Student: How does an antibody grip a helix lined with arginines and lysines, whose charged tips are comfortable in water? That is the problem at this site on dodecin, the flavin and coenzyme A sequestration protein.

The target sequence is: MSDNVYKSVELTGSSETSQEDAVRKAIREASKSIAHMRWFQVTGVRGHIEDNEVAHWQVTVKIGFTLDEK

The starting antibody Fv is: VH: QVQLPESGPRLVKPSETLSLTCSVSGEPIDNSGFDWTWIRQHPGKGLEWIGNIWYPEVIEYSPSLKTRLTISIDTSKNQFYLRLNSATAADTAVYYCARLLLNKAKKELDDFDKDVWGQGTTVTVSS VL: DIVMTQSPLSLPVTPGEPASISCRSSQSLLNIFGHNFLDWYLQKPGQSPQLLIYLASNRDSGVPDRFSGSGSGTYFTLKISRVEAEDVGVYYCMQGFEAPDTFGQGTKVEIK

The predicted pose of the binder on its target:
């Protein structure tokens, strides 16, 4: 583990197709504001059920990032 | 330097598939810093976002078009595509492709980061 | 969907006079990092849209300093301090806060 100090944020991604896609959408959203994302940690998974099927995956992630040095 | 010409048939018959290609020149399309985007403009009307693809596989569709709409990317040809099934007269519009910067909040924006739009192509859906 | 409402929809101007366009969103466009995801575009006659202002108040490179953006949350303003003939066209606000991205109806600026 490096000697960096990390900040983190928590986001929940949602996807009709998969948990992986839900995570990717959360990362995409964070990338609109964060330049140096370094890691993510899944902190929760839940889903919406409709007609006995998984309608949406909802994956909560903590995203760690370093600060801009300039 | 970066250019995004749209191409495809300018006349589409009702019930057929509207298909457009955006050909990207001046840089590789496999860049996750951008949304590769389709936008249309109906005659005499405003702009309507259709959808985008964030390389390699995150796709967002307009809810009103989602059931008929496919957006895809081919990095070997440096192109991305719009396919809209079951076309109707209501799909008559000017169609634009665009490369839109995802993170406009970063400290240093350069000419490489600028949004780029195609010139637009008119598609008419008519018998 | 976030509804974007522009006012006015038509704005006849005399060259050299100021102009102001407002845009209201149905929900806040301010994210947890303090960025307002509101952009302004100009579509000149016969051209593709071009970005003027991003994140509510930042001029895109090459945009004249007579253009300025302000506002936060749900209410935003584009100002042109002295309108020039080349400023004619349709101005759109757009939110990029959540999909689907949505545009205002457009404000047509023209010389009277």
């Amino acid at each position: 583990m490096s000697d960096n100090v990390y900040k983190s944020v928590e986001l929940t991604g949602s996807s009709e197709t998969s948990q992986e896609d839900a995570v990717r959408k959360a990362i995409r959203e964070a990338s609109k504001s964060i330049a140096h994302m370094r890691w993510f940690q899944v902190t929760g998974v839940r889903g919406h059920i409709e007609d006995n099927e998984v309608a949406h995956w909802q994956v909560t992630v903590k995203i760690g990032f370093t600060l801009d040095e300039k | 330097q970066v250019q995004l010409p749209e191409s495809g048939p300018r006349l589409v018959k009702p019930s057929e598939t509207l298909s457009l290609t955006c050909s990207v020149s001046g840089e590789p399309i496999d860049n996750s810093g951008f949304d590769w985007t389709w936008i249309r403009q109906h005659p005499g009307k405003g702009l309507e976002w259709i959808g985008n693809i964030w390389y390699p596989e995150v796709i967002e569709y307009s809810p009103s078009l989602k059931t008929r709409l496919t957006i895809s990317i081919d990095t070997s040809k440096n192109q991305f595509y719009l396919r809209l099934n079951s076309a109707t007269a209501a799909d008559t519009a000017v169609y634009y492709c665009a490369r839109l910067l995802l993170n406009k909040a970063k400290k240093e924006l350069d000419d490489f980061d600028k949004d780029v739009w195609g010139q637009g192509t008119t598609v008419t859906v008519s018998s | 969907d976030i509804v974007m409402t522009q006012s006015p929809l038509s704005l006849p101007v005399t060259p050299g006079e100021p102009a102001s366009i407002s845009c209201r969103s149905s929900q806040s466009l301010l994210n947890i990092f303090g960025h307002n995801f509101l952009d302004w575009y100009l579509q000149k006659p016969g051209q593709s849209p071009q970005l003027l202002i991003y994140l509510a108040s930042n001029r895109d490179s090459g945009v004249p300093d007579r253009f300025s953006g302000s506002g936060s949350g749900t209410y935003f303003t584009l100002k042109i301090s002295r309108v020039e003939a080349e400023d004619v066209g349709v101005y759109y606000c757009m939110q990029g806060f959540e999909a689907p991205d949505t545009f205002g109806q457009g404000t047509k600026v023209e010389i009277k």

Tutor: Such side chains offer charges to pair with and greasy stems to lean against. Initially, heavy-chain Asp35 pairs with target Arg28, while the light chain gathers around target Lys32 and Ser33. Numbering runs sequentially along each chain. All structures and outcomes here are model predictions, so experiments might disagree.

Student: What happens with heavy-chain Asp35Glu, Glu57Lys and Leu102Tyr, plus light-chain Phe33Leu?

Tutor: Predicted binding is sharply reduced. The complex is too uncertain to show new contacts, but Lys57 puts a positive charge where glutamate paired with target Arg24, so repulsion is plausible. The other mutations alter contacts with target Arg28, Lys32 and the hydrophobic Val9 and Ile34, so blame cannot be assigned.

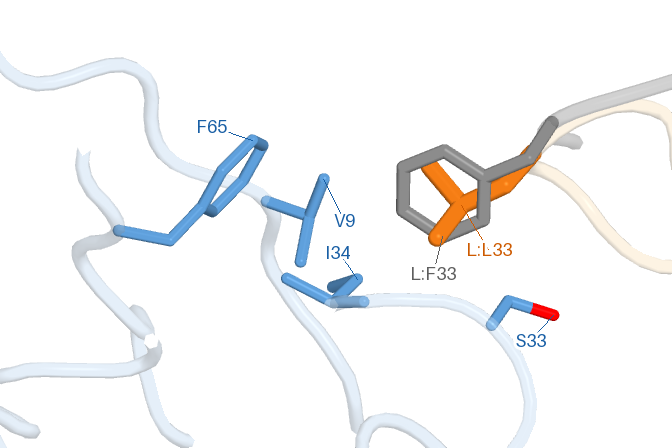
Light-chain Phe33Leu near target Val9, Ser33, Ile34 and Phe65, with the old side chain gray, the new one orange and target residues blue. These views use one predicted model apiece and draw its polar contacts as dashes; only those that persist from model to model count as bonds in the text.

Student: What about heavy-chain Trp54Leu and Val58Thr, with light-chain Phe33Leu and His35Arg?

Tutor: This is expected to be a much weaker binder, with no reliable placement. In the template, Trp54 lies against target Ile27 and Arg28, Val58 against target Arg24 and Lys25, and His35 hydrogen-bonds to target Ser33. Shrinking aromatic side chains while adding polarity and positive charge may erode that fit.

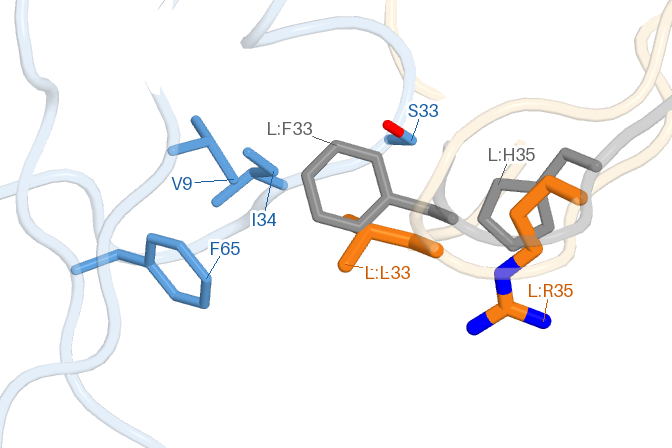
Light-chain Phe33Leu and His35Arg with target Val9, Ser33, Ile34 and Phe65.

Student: And heavy-chain Glu60Gln with light-chain Asp101Tyr?

Tutor: Predicted binding is essentially unchanged. Glu60 only grazed target Lys25, and Asp101, in CDR-L3, had no stable partner. Both replacements hydrogen-bond to target Arg28, but removing negative charges near a basic helix may offset that gain. The starting design remains the template.

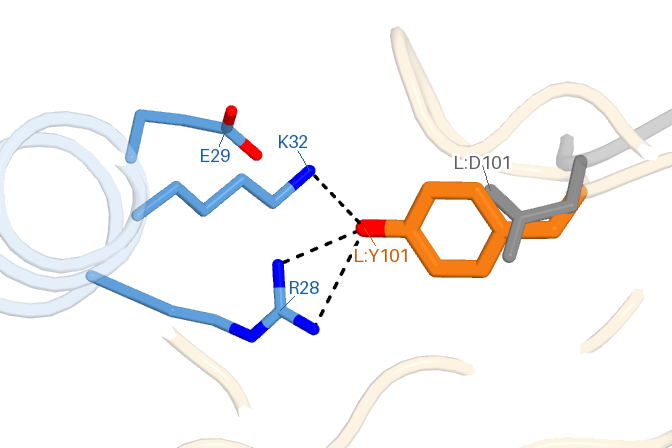
Light-chain Asp101Tyr with target Arg28, Glu29 and Lys32.

Student: Next come heavy-chain Asn52Gly and Leu102Arg, with light-chain Phe37Val and Gly96Ser.

Tutor: They are predicted to diminish binding greatly. No trustworthy complex emerges, but Leu102, in CDR-H3, rested against target Arg28 and Lys32, where another positive charge seems unwelcome. Val37 also lacks the ring that lay against that lysine.

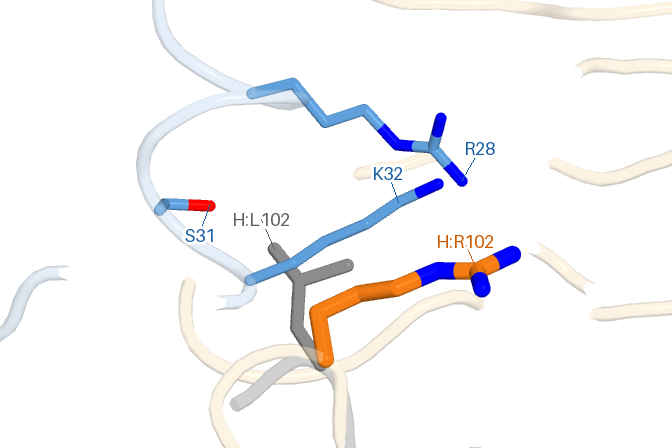
Heavy-chain Leu102Arg with target Arg28, Ser31 and Lys32.

Student: How do Asp35Tyr, Val58Glu, Ala105Trp and Lys107Leu fare, all heavy-chain mutations?

Tutor: The variant is far inferior by the score, and its position on the target is unresolved. Tyr35 cannot keep the salt bridge to target Arg28. Glu58 might look suited to target Arg24 and Lys25, but it replaces a valine whose nonpolar surface probably suits their stems.

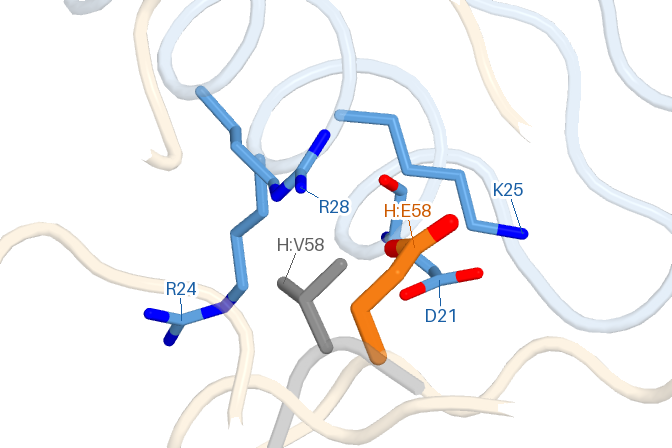
Heavy-chain Val58Glu, laid onto the earlier design's pose, with target Asp21, Arg24, Lys25 and Arg28.

Student: What of light-chain Gly96Asp and Phe97Val?

Tutor: Predicted binding stays about level, so the template stands. Position 96 hydrogen-bonds to target Lys32 through its backbone, which aspartate can do too. Position 97 only skims target Glu29 and Lys32 either way, though light-chain His35 loses some contact with target Ser33.

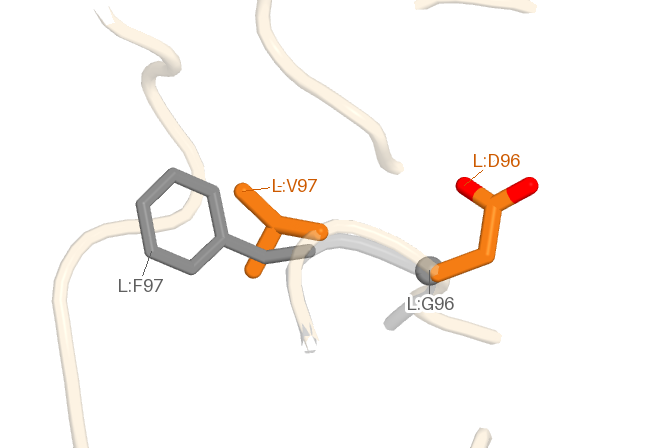
Light-chain Gly96Asp and Phe97Val, with no target residue close enough to draw.

Student: Now take heavy-chain Ile29Val and Glu57Thr, with light-chain Ala99Asp and Asp101Tyr.

Tutor: This set is predicted to boost binding and becomes the template. Asp99 forms a salt bridge to target Arg28 where alanine had no steady contact, and Tyr101 hydrogen-bonds to target Arg28 and Lys32. Thr57 gives up the bridge to target Arg24 but ends a close approach to target Glu20, a like charge. Position 29 stays out of contact. Since Tyr101 appeared earlier without a net gain, the combination may matter.

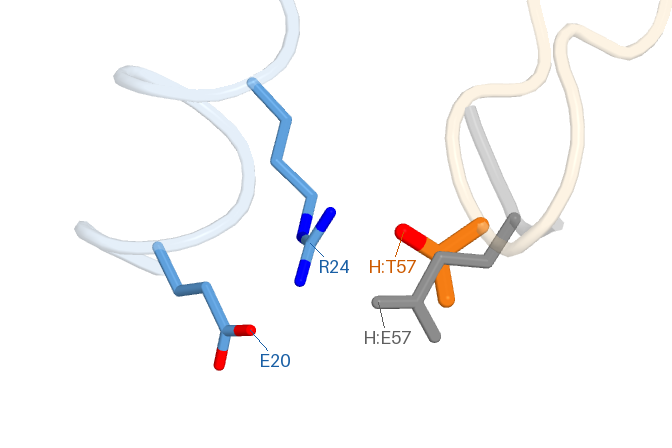
Heavy-chain Glu57Thr with target Glu20 and Arg24.

Student: On that template, what do heavy-chain Pro56Ser, Asn103Thr and Lys107Ser do with light-chain Asp99Glu?

Tutor: Predicted binding is heavily reduced, and no dependable structure results. Asn103 hydrogen-bonded to the backbone of target Ser31 and nestled along Ser31 to Ser33, which branched threonine may fit poorly. Lys107 reached the backbone of target Glu69, probably too far for serine, and the longer Glu99 could misalign the bridge to target Arg28.

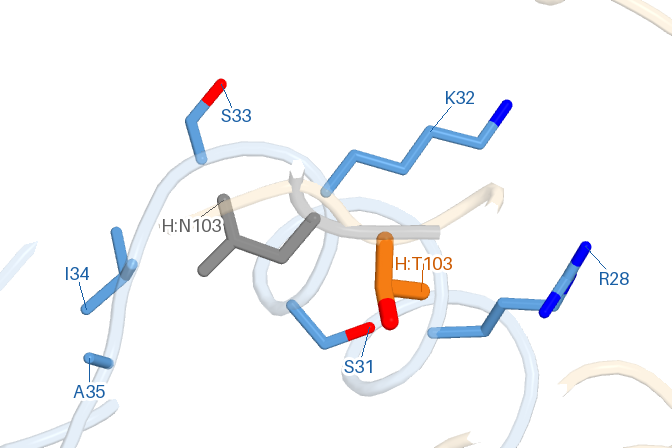
Heavy-chain Asn103Thr with target Arg28 and Ser31 through Ala35.

Student: And heavy-chain Asp35Glu, Tyr55Asn, Glu60Gln and Phe112Asp?

Tutor: We expect a stronger binder, and all four are carried forward. Glu35 keeps the salt bridge to target Arg28, and Gln60 settles against that arginine where glutamate merely brushed it. Heavy-chain Leu102 shifts from target Arg28 toward Ser31. Asn55 only grazes target Arg24, and position 112 has no steady contact, so individual credit is unclear. Asp35Glu was also in the first round, so a losing set can contain an acceptable mutation.

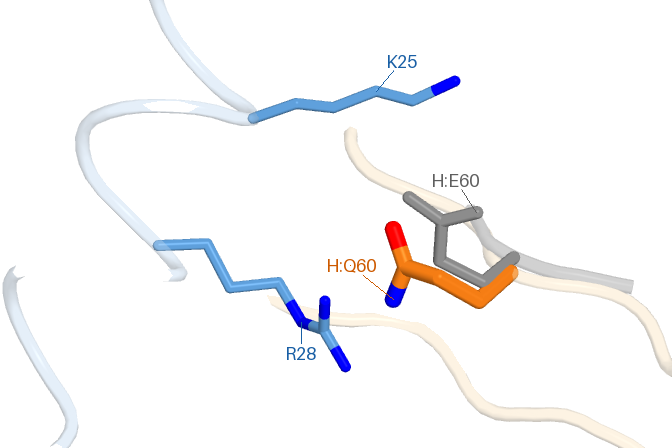
Heavy-chain Glu60Gln with target Lys25 and Arg28.

Student: What follows from heavy-chain Pro56Thr and light-chain His35Tyr?

Tutor: Predicted binding is improved, making this the template. Tyr35, in CDR-L1, lies against target Ser33 as histidine did, but without its hydrogen bond, and position 56 has no steady contact before or after. The contacts do not explain the gain.

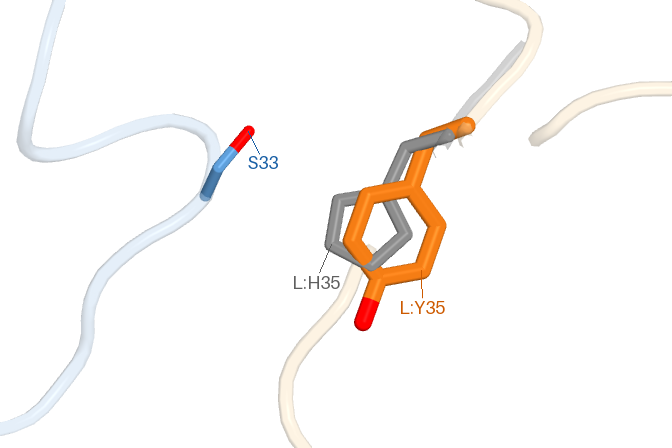
Light-chain His35Tyr with target Ser33.

Student: How about light-chain Gly96Ser and Phe97Val?

Tutor: The variant is on a par by the score and is not adopted. Ser96 preserves the backbone hydrogen bond to target Lys32, and Val97 remains peripheral, so these side chains seem to matter little.

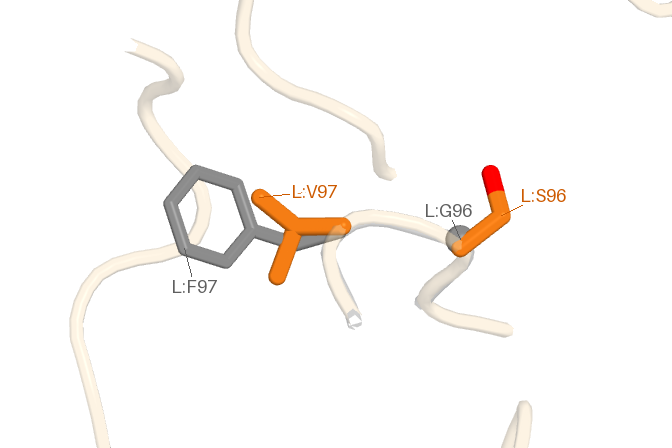
Light-chain Gly96Ser and Phe97Val, with no target residue near enough to show.

Student: Consider heavy-chain Ile59Thr with light-chain Phe33Leu, Tyr35Phe and Tyr101Phe.

Tutor: This is expected to be a weaker binder. Leu33 keeps target Ser33 and Ile34 but no longer reaches Val9 or Phe65. Phe101 lacks the hydroxyl and loses the hydrogen bonds to target Arg28 and Lys32. Positions 35 and 59 keep their contacts, so those losses are the likelier causes, despite a new backbone hydrogen bond from light-chain Phe97 to target Lys32.

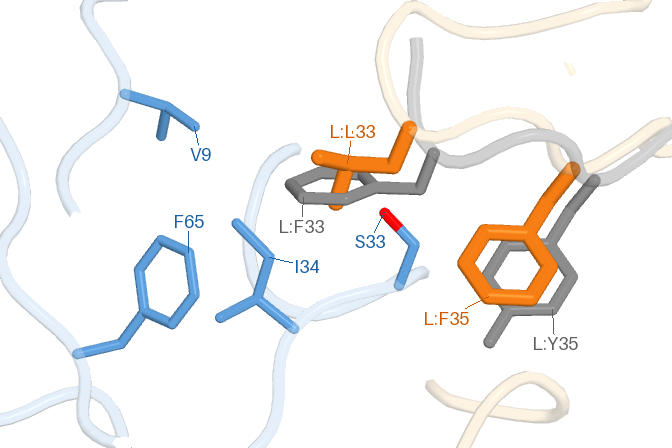
Light-chain Phe33Leu and Tyr35Phe with target Val9, Ser33, Ile34 and Phe65.

Student: What about heavy-chain Thr57Tyr and Val58Tyr, with light-chain Phe33Met and Phe97Asn?

Tutor: Predicted binding is greatly reduced. Tyr57 gains a hydrogen bond to target Arg24, and Tyr58 trades that arginine for Arg28. However, heavy-chain Trp54 loses target Ile27, Gln60 loses target Arg28, and Lys66 loses its salt bridge to target Glu16, suggesting that the bulky rings displace CDR-H2. Met33, like leucine, misses target Val9 and Phe65, although light-chain Ile32 picks up Val9.

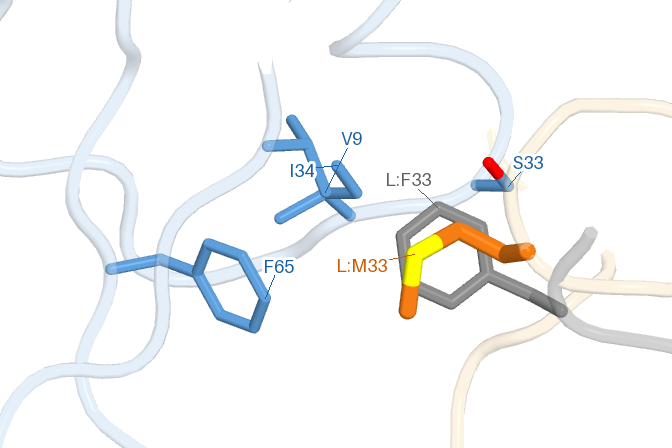
Light-chain Phe33Met with target Val9, Ser33, Ile34 and Phe65.

Student: And heavy-chain Leu102Trp with light-chain Phe37His?

Tutor: The pair is predicted to diminish binding severely. Trp102 adds contact with target Arg28 and a hydrogen bond to target Ser31, yet heavy-chain Glu35 loses its salt bridge, and heavy-chain Trp54 and Val58 lose target Ile27 and Arg24, respectively. The large ring may crowd its neighbors. His37 also abandons target Lys32, so either mutation could be responsible.

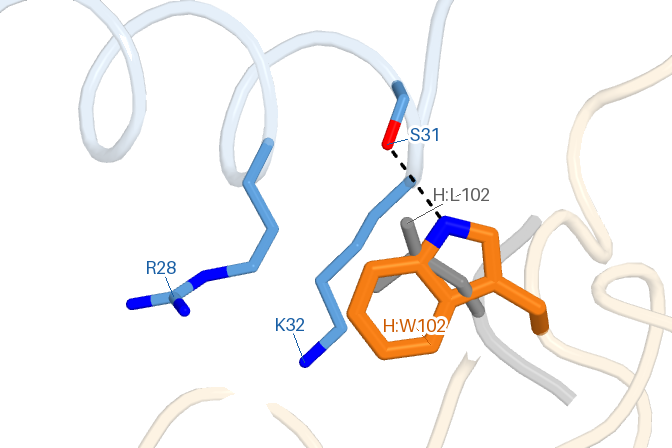
Heavy-chain Leu102Trp with target Arg28, Ser31 and Lys32.

Student: What happens with heavy-chain Thr57Ile and light-chain Phe33Ser, Phe97Leu and Tyr101Met?

Tutor: It is far inferior by the score, with no credible binding arrangement. Positions 57 and 97 were marginal contacts. More probably, serine is too small and polar for the target's hydrophobic patch, and methionine cannot replace tyrosine's hydrogen bonds.

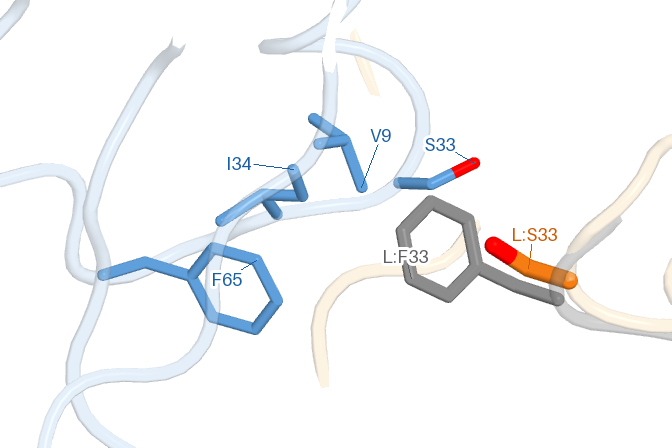
Light-chain Phe33Ser, laid onto the earlier design's pose, with target Val9, Ser33, Ile34 and Phe65.

Student: And heavy-chain Asn103Thr and Lys107Glu, with light-chain Phe37Tyr and Tyr101Asp?

Tutor: Predicted binding is reduced. Thr103 keeps the hydrogen bond to target Ser31 but loses the snug fit along Ser31 to Ser33. Asp101 loses hold of target Arg28 and Lys32 despite its complementary charge, and Glu107 leaves target Asp68 and Lys70. Tyr37 adds hydrogen bonds to target Ser33 and the backbone of Lys32, apparently without compensating.

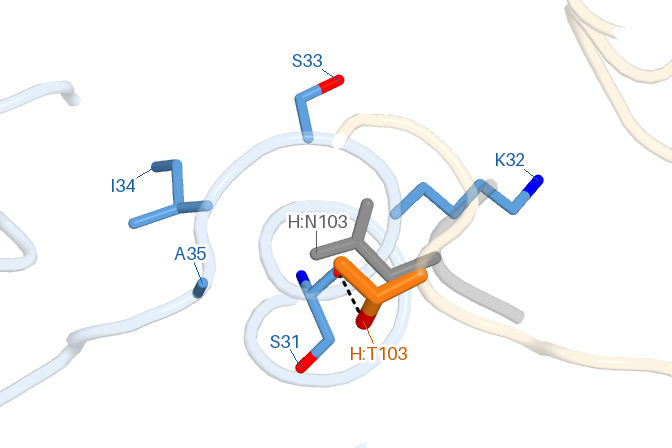
Heavy-chain Asn103Thr with target Ser31 through Ala35.

Student: Which design comes out best overall?

Tutor: The template from round ten, which also holds the mutations of rounds seven and nine. It has a confidently modelled interface and is expected to be a much stronger binder than the start.

Its sequence is: VH: QVQLPESGPRLVKPSETLSLTCSVSGEPVDNSGFEWTWIRQHPGKGLEWIGNIWNTTVIQYSPSLKTRLTISIDTSKNQFYLRLNSATAADTAVYYCARLLLNKAKKELDDDDKDVWGQGTTVTVSS VL: DIVMTQSPLSLPVTPGEPASISCRSSQSLLNIFGYNFLDWYLQKPGQSPQLLIYLASNRDSGVPDRFSGSGSGTYFTLKISRVEAEDVGVYYCMQGFEDPYTFGQGTKVEIK

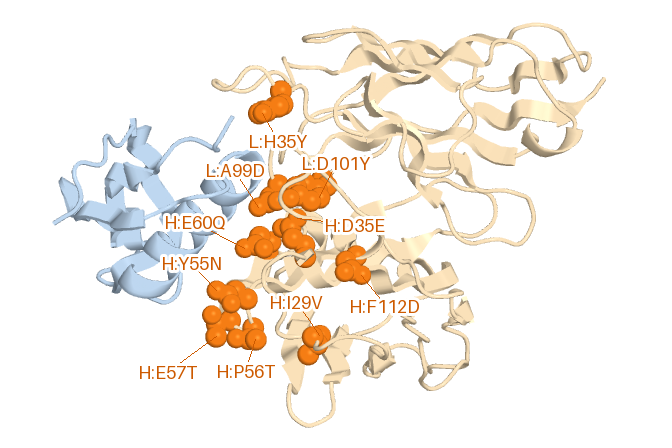
The whole final complex, with the target pale blue, the binder pale orange and side chains that differ from the start as orange spheres.

Student: So what does this target want from a binder?

Tutor: The predictions favor surrounding target Arg28 with acids at heavy-chain 35 and light-chain 99, supported by heavy-chain Trp54 and Gln60. Light-chain Tyr101 offers a hydroxyl to target Arg28 and Lys32, and that lysine also lies against heavy-chain Leu102 and light-chain Phe37. Heavy-chain Asn103 and light-chain Asn31 and Tyr35 fit the helix end around target Ser33, while light-chain Phe33 covers target Val9, Ile34 and Phe65. Compact heavy-chain Val58 rests against target Arg24 and Lys25, and heavy-chain Lys66 pairs with target Glu16. Light-chain 96 and 97 tolerate some variation.

Because mutations came in groups, the cautions are inferences. The predictions disfavor new positive charges facing the helix, bulky rings at heavy-chain 58 or 102, and replacing heavy-chain Asn103 or light-chain Phe33 or Tyr101. They favor new hydrogen bonds only where the surrounding fit survives.